# Side-chain swaps in a minibinder against a LysR family regulator

The target was a LysR family transcriptional regulator from Pseudomonadota.

Target sequence: MLEGVTLNQLRTSIAAVDEGSFSAAGRKLRRARSVVSQTLANLEAQLGVKLFDRSARYPRLTEEGRSLLADARAVADHIDGFKARARAMKEGLEPELAKVLRAKW

Starting binder sequence: MSEKAEIAYKVLRKIEEEGRESRRRIRRFLEKAKKAGNPARARILLAMYRELQEELEEFSGELEEIIEKAEEEEED

Predicted structure:
Amino acid sequence: MLEGVTLNQLRTSIAAVDEGSFSAAGRKLRRARSVVSQTLANLEAQLGVKLFDRSARYPRLTEEGRSLLADARAVADHIDGFKARARAMKEGLEPELAKVLRAKW
Amino acid sequence: MSEKAEIAYKVLRKIEEEGRESRRRIRRFLEKAKKAGNPARARILLAMYRELQEELEEFSGELEEIIEKAEEEEED
Repeated sequence: MLEGVTLNQLRTSIAAVDEGSFSAAGRKLRRARSVVSQTLANLEAQLGVKLFDRSARYPRLTEEGRSLLADARAVADHIDGFKARARAMKEGLEPELAKVLRAKW
Repeated sequence: MSEKAEIAYKVLRKIEEEGRESRRRIRRFLEKAKKAGNPARARILLAMYRELQEELEEFSGELEEIIEKAEEEEED
């Protein structure tokens, strides 16, 4: 209620889709299945929509869930790409700075 | 200005440029969701926009520290 949607909730939802079950998502994320399930339920409550249809033996995306998580996945991939590039530039910077410092001796 | 600080400034500028483009892209999707009256989509995009902003601030702070250290070492 007081908390907004978080990236962790969205990534957990994406993992549940990708892995095909809440249990498999838990193994990938190193979280108990119950934590995964609760994270998804909290997200659904915050959004005011059902992302997963739990009436089947295995949870499946609703129509709304499919659409919303497709957008979330595209943005998450973009953020991950940015973070990877930024880290690479920072890590490449440290060796370059060491070379400059040695050259001044 | 030291060579160390100059190199770090170039990296910072590049990260800031990529960050601005990323924020602009997410903001465009957020505005579309708001205009369409889709609050669930807007809340998702806002959460992701906030996360990207936090990551940019973290990287910028780390690079600013590197720049400050480089400038202090040049004061010898």

All structures and outcomes described here were computed with a structural model, and none was verified by measurement.

## E18D, R41Y, F59I and E62L

Taken as a whole, the variant with E18D, R41Y, F59I and E62L was predicted to bind less tightly than the running best, then the starting design. Binder residues E18, R41 and E62 had formed salt bridges with target R85, D71 and K90, respectively, while binder F59 lay against target A86 and R87. Shortening one charged side chain and neutralizing the others plausibly weakened those pairings. The variant could not be placed reliably on the target, so its own contacts were unknown, and it was dropped.

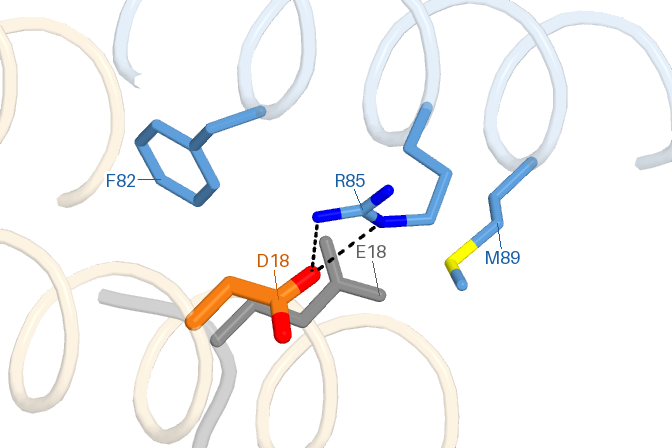
The E18D swap near target F82, R85 and M89, with the old side chain in gray, the new one in orange and target residues in blue. The close-ups each come from a single predicted structure, whose polar contacts are dashed; the description keeps to bonds found in a majority of the models.

## A40M, A47P and E51Y

A40M, A47P and E51Y weakened predicted binding and were discarded. In the binder's second helix, A40 had nestled against target L47, V49 and L68, A47 against target V5, and E51 against target L7. No dependable complex emerged, but proline was a natural suspect because it lacks the backbone NH that a helix needs for hydrogen bonding. Methionine may also have crowded the space around position 40.

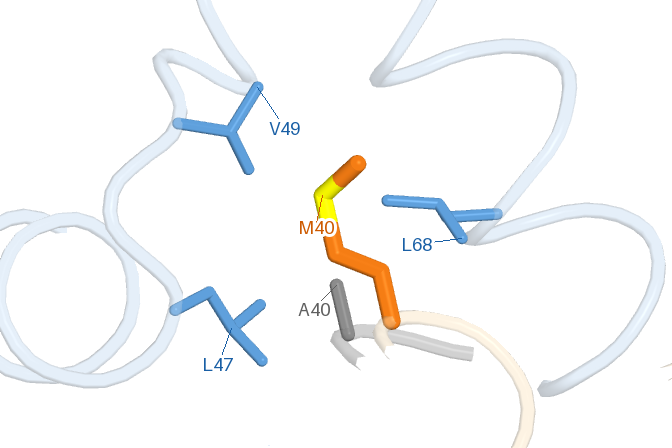
The A40M swap beside target L47, V49 and L68.

## I15M, R41A, R43E and M48T

The prediction for I15M, R41A, R43E and M48T was a setback. Binder M48 had reached into a hydrophobic patch that included target L7, L10, V75 and I79, which short, polar threonine would probably fill poorly. The other swaps altered binder I15, next to target F82, A86 and M89, and removed the arginines that bonded to target D71 and the backbone of target Q46. With the new arrangement uncertain, no single swap could be blamed, and none was kept.

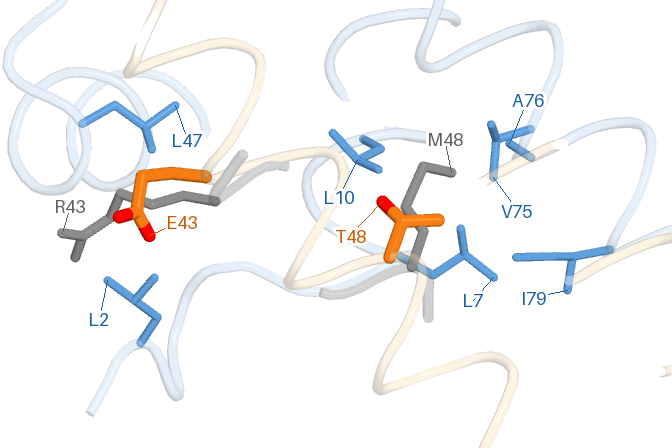
The M48T and R43E swaps, with target residues including L7, L10, L47, V75 and I79.

## R41Q and L52Y

With R41Q and L52Y, computed binding went down, and the starting design stayed. Glutamine can donate hydrogen bonds, as binder R41 had to target S67, but it has no charge to pair with target D71. Tyrosine brought bulk and a hydroxyl where binder L52 had met target F82. Either could have hurt, though the model gave no trustworthy geometry to check.

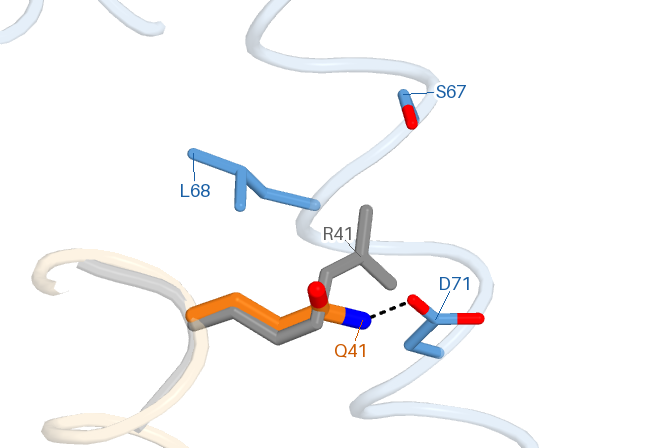
The R41Q swap near target S67, L68 and D71.

## E18W and S22H

Applied to the running best, E18W and S22H were predicted to disfavor binding and were left behind. In the binder's first helix, E18 had touched target F82 and paired with target R85, while S22 hydrogen-bonded to target H78. Bulky rings may have disrupted these closely spaced polar contacts, although the variant's position on the target was unresolved.

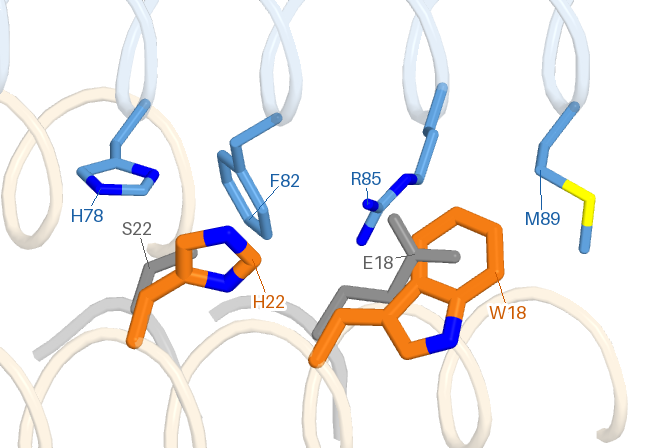
The E18W and S22H swaps beside target H78, F82, R85 and M89.

## I7A and R41A

The variant with I7A and R41A was expected to hold the target less tightly than the running best, and it was set aside. Alanine trims a side chain to a methyl group. That probably cost binder I7 its hydrophobic contact with target L93, and binder R41 its links to target S67, L68 and D71, but no firm placement was available to confirm this.

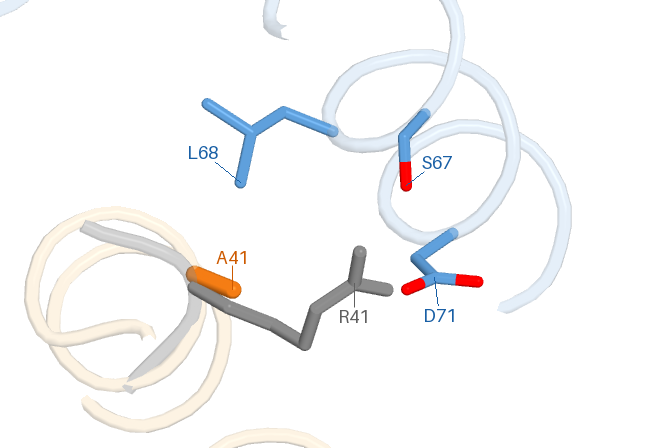
The R41A swap alongside target S67, L68 and D71.

## K14E, I44L and E51P

K14E, I44L and E51P weakened modelled binding and were not carried forward. Binder I44 had sat among target L10, L47, L68 and A72. Leucine is similarly hydrophobic but branches differently, which can matter in a snug site. Its effect could not be separated from the charge reversal at binder K14, beside target M89, or from a proline likely to distort the second helix. How this variant would dock remained unclear.

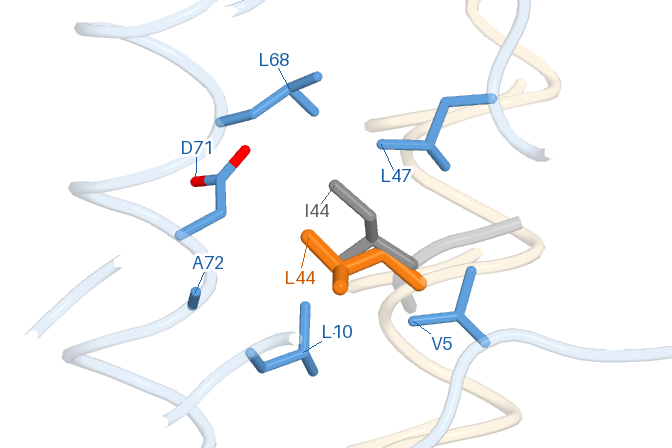
The I44L swap among target L10, L47, L68 and A72.

## R25Q and I44E

R25Q and I44E amounted to a large predicted setback and were rejected. Binder R25 had only grazed target H78, so suspicion fell mainly on position 44. Glutamate there would put a charge among target L10, L47 and L68, and stripping water from an unpaired charge is costly. This was an inference from the old contacts, since the variant had no reliable binding mode.

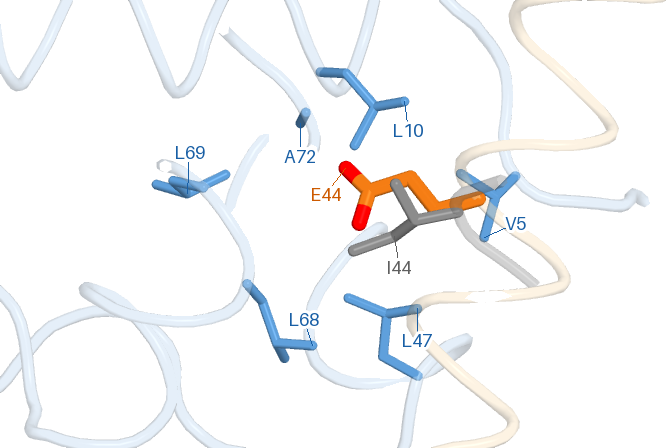
The I44E swap, with the variant laid onto the earlier design's pose, near target L10, L47, L68 and A72.

## K14D, R43A, I44V and A47G

With K14D, R43A, I44V and A47G, predicted binding fell, leaving the running best unchanged. Every swap shortened a side chain that had met the target: binder K14 at target M89, R43 at the target Q46 backbone, I44 at the target's leucine cluster, and A47 at target V5. Lost contact surface and glycine's tendency to loosen helices were plausible causes, though the model settled on no clear complex.

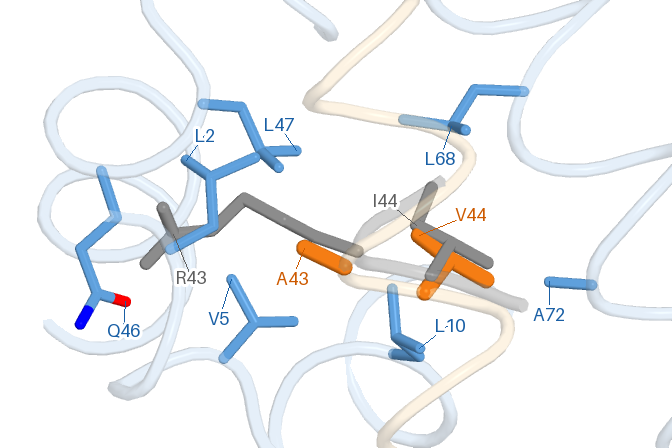
The I44V and R43A swaps near target L10, Q46, L47 and L68.

## E3D, A8M, L52F and L56A

Introduced into the running best, E3D, A8M, L52F and L56A disfavored computed binding and were dropped. Binder L52 and L56 had both leaned on target F82, and enlarging one while shrinking the other may have spoiled that fit. Changes at binder E3 and A8, which had touched target V100 and L93, could also have contributed. The new contacts could not be read with confidence.

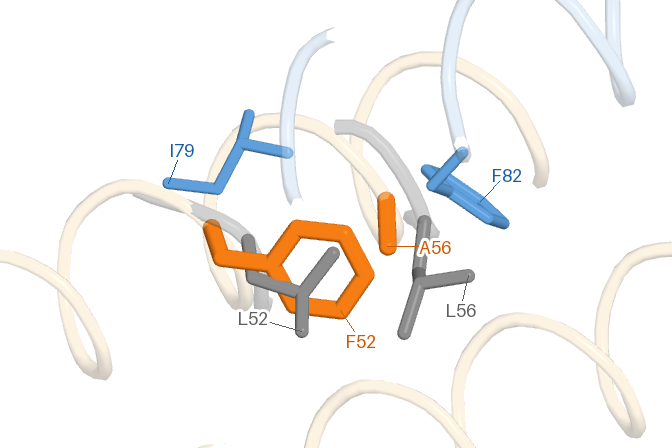
The L52F and L56A swaps beside target I79 and F82.

## A40I, R41K and I66R

The variant with A40I, R41K and I66R was predicted to bind less tightly, so the starting design again stayed. Lysine preserved the charge of binder R41 but lacked its broad guanidinium group, which may better serve target S67 and D71 together. Binder I40 added bulk by target L47, and binder R66 added charge where isoleucine had brushed target L93, E94 and L97. Without a credible docked structure, the cause remained open.

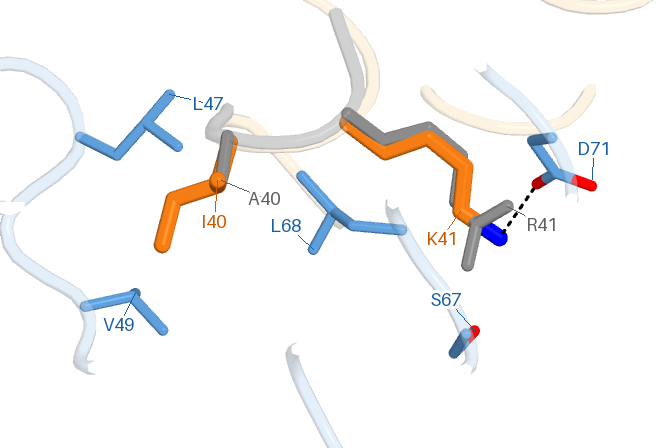
The A40I and R41K swaps near target L47, V49, S67, L68 and D71.

## R25Y and A42F

R25Y and A42F greatly strengthened predicted binding, and this variant became the running best. Where binder R25 had scarcely reached target H78, Y25 rested against both V75 and H78 of the target. An aromatic ring offers a broad, rigid face suited to such neighbors. Nearby, binder F29 gained contacts with target D71 and A74, while a few contacts faded, including binder A40 with target L68.

Binder position 42 made no lasting target contact before or after. Tyrosine was thus the likelier contributor, but an indirect effect of F42 could not be excluded.

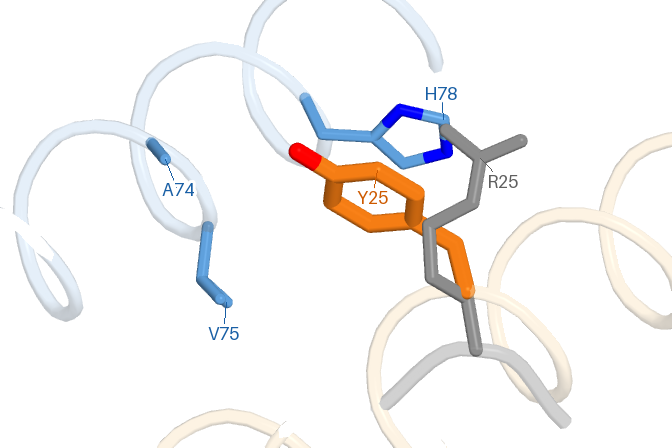
The R25Y swap beside target A74, V75 and H78.

## F29E and L52I

F29E and L52I came out as a predicted setback and were not kept. Binder F29 had covered target D71, A74 and V75, whereas E29 held no persistent contact. Losing the ring and bringing a negative charge near target D71 probably both mattered. Binder I52 retained leucine's contacts with target I79 and F82, making it the less obvious cause. In the first helix, binder I15 and I26 also lost touch with target F82 and V75, respectively.

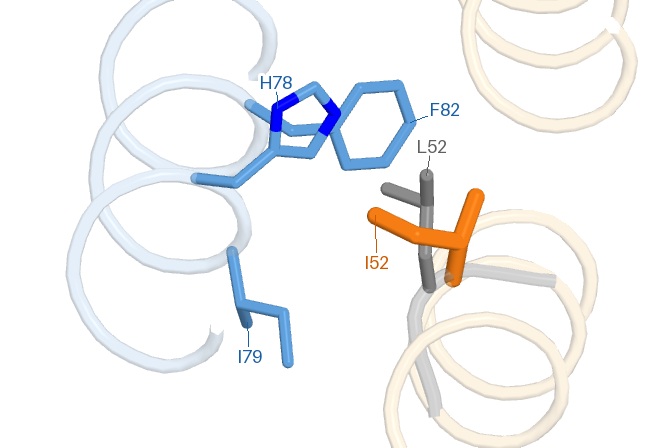
The L52I swap near target H78, I79 and F82.

## K4A, L45F, M48L and E55A

With K4A, L45F, M48L and E55A, modelled binding went up, and all were carried into the running best. Binder F45 kept leucine's contact with target V75 and extended to target D71. Binder L48 stayed in the hydrophobic patch, exchanging target L7 for I79.

The alanines gave things up. Binder A4 only skimmed the area around target L97 and V100 where lysine had lain, and binder A55 still touched target K83 but without the salt bridge. Binder E51, meanwhile, gained contacts with target I79 and K83, though it also approached the like-charged target D80. Better central packing may have outweighed the losses, but no swap was tested alone.

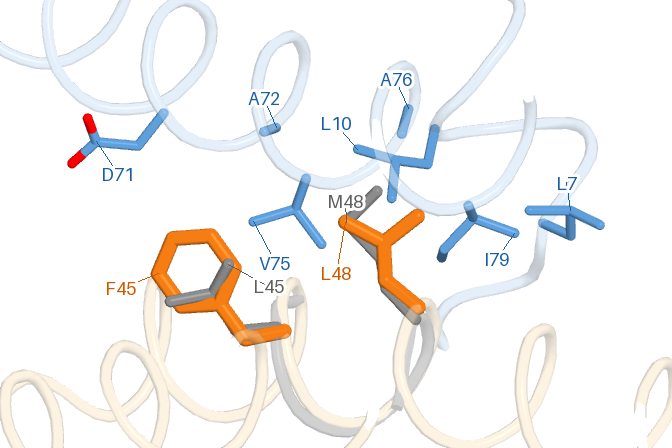
The M48L and L45F swaps among target L7, L10, D71, V75 and I79.

## I26V, A47L and D76N

Applied to the running best, I26V, A47L and D76N were predicted to favor binding and were all adopted. Binder A47 had reached only target V5, whereas leucine spread across target V5, T6, L7 and L10. Covering more of this largely nonpolar surface seemed the best explanation. Binder V26 kept isoleucine's contacts with target V75 and I79, and position 76, at the binder's tail, had no stable contact in either form.

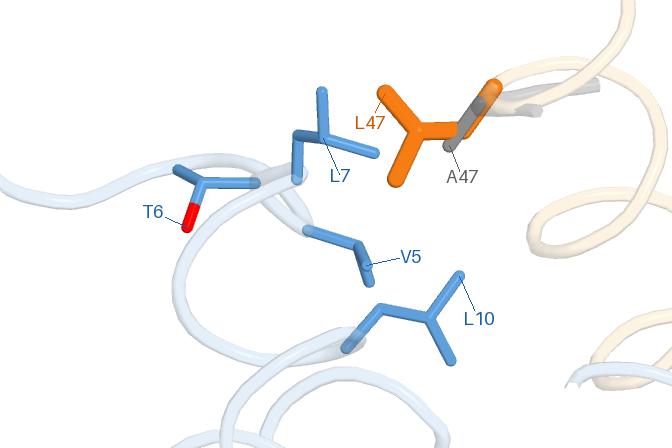
The A47L swap beside target V5, T6, L7 and L10.

## I7W and R41Y

The variant with I7W and R41Y was predicted to bind far less tightly than the running best and was discarded. Binder Y41 still hydrogen-bonded to target S67 and touched target L68, but it lost arginine's bond to the S67 backbone and its salt bridge with target D71. A new bridge from binder K32 to target D71 apparently did not compensate. Binder W7 met target L93 and E96 instead of L97, and binder E3 lost target V100, so the bulky ring may have shared the blame.

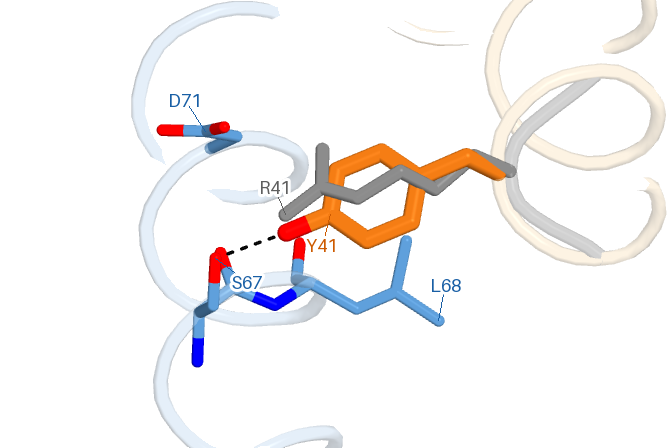
The R41Y swap near target S67, L68 and D71.

## What this target wants from a binder

The overall best design carried K4A, R25Y, I26V, A42F, L45F, A47L, M48L, E55A and D76N. It was predicted to bind far better than the start, with a confidently modelled interface.

Final binder sequence: MSEAAEIAYKVLRKIEEEGRESRRYVRRFLEKAKKAGNPARFRIFLLLYRELQEALEEFSGELEEIIEKAEEEEEN

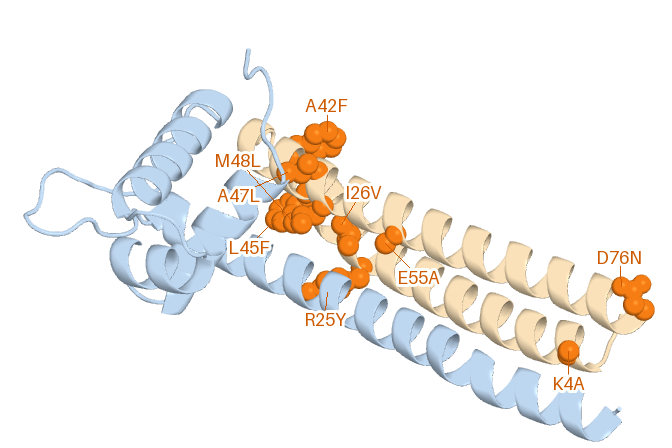
The whole final complex, with the target in pale blue, the binder in pale orange and side chains that differ from the start as orange spheres.

The predictions favored a hydrophobic center on the binder's second helix. Binder I44 fitted among target L10, L47 and L68, binder L47 covered target V5 to L7 and L10, and binder L48 and L52 met the surface around target V75, I79 and F82. They also favored aromatic rings at binder positions 25, 29 and 45, gathered around target V75. Farther along, binder I15 and F59 supplied nonpolar contacts around target A86.

Around this center, the best design retained salt bridges from binder R41, E18 and E62 to target D71, R85 and K90, along with hydrogen bonds from binder S22 and R43 to target H78 and Q46. Every variant that replaced R41 fared worse, even with lysine, whereas the bridge from binder E55 was lost in a variant that improved.

The predictions argued against a charge at binder position 29 or 44, proline or glycine in the middle of the second helix, and smaller side chains at positions 44 and 48. Because swaps always came in groups, each of these preferences remained an inference about the individual position.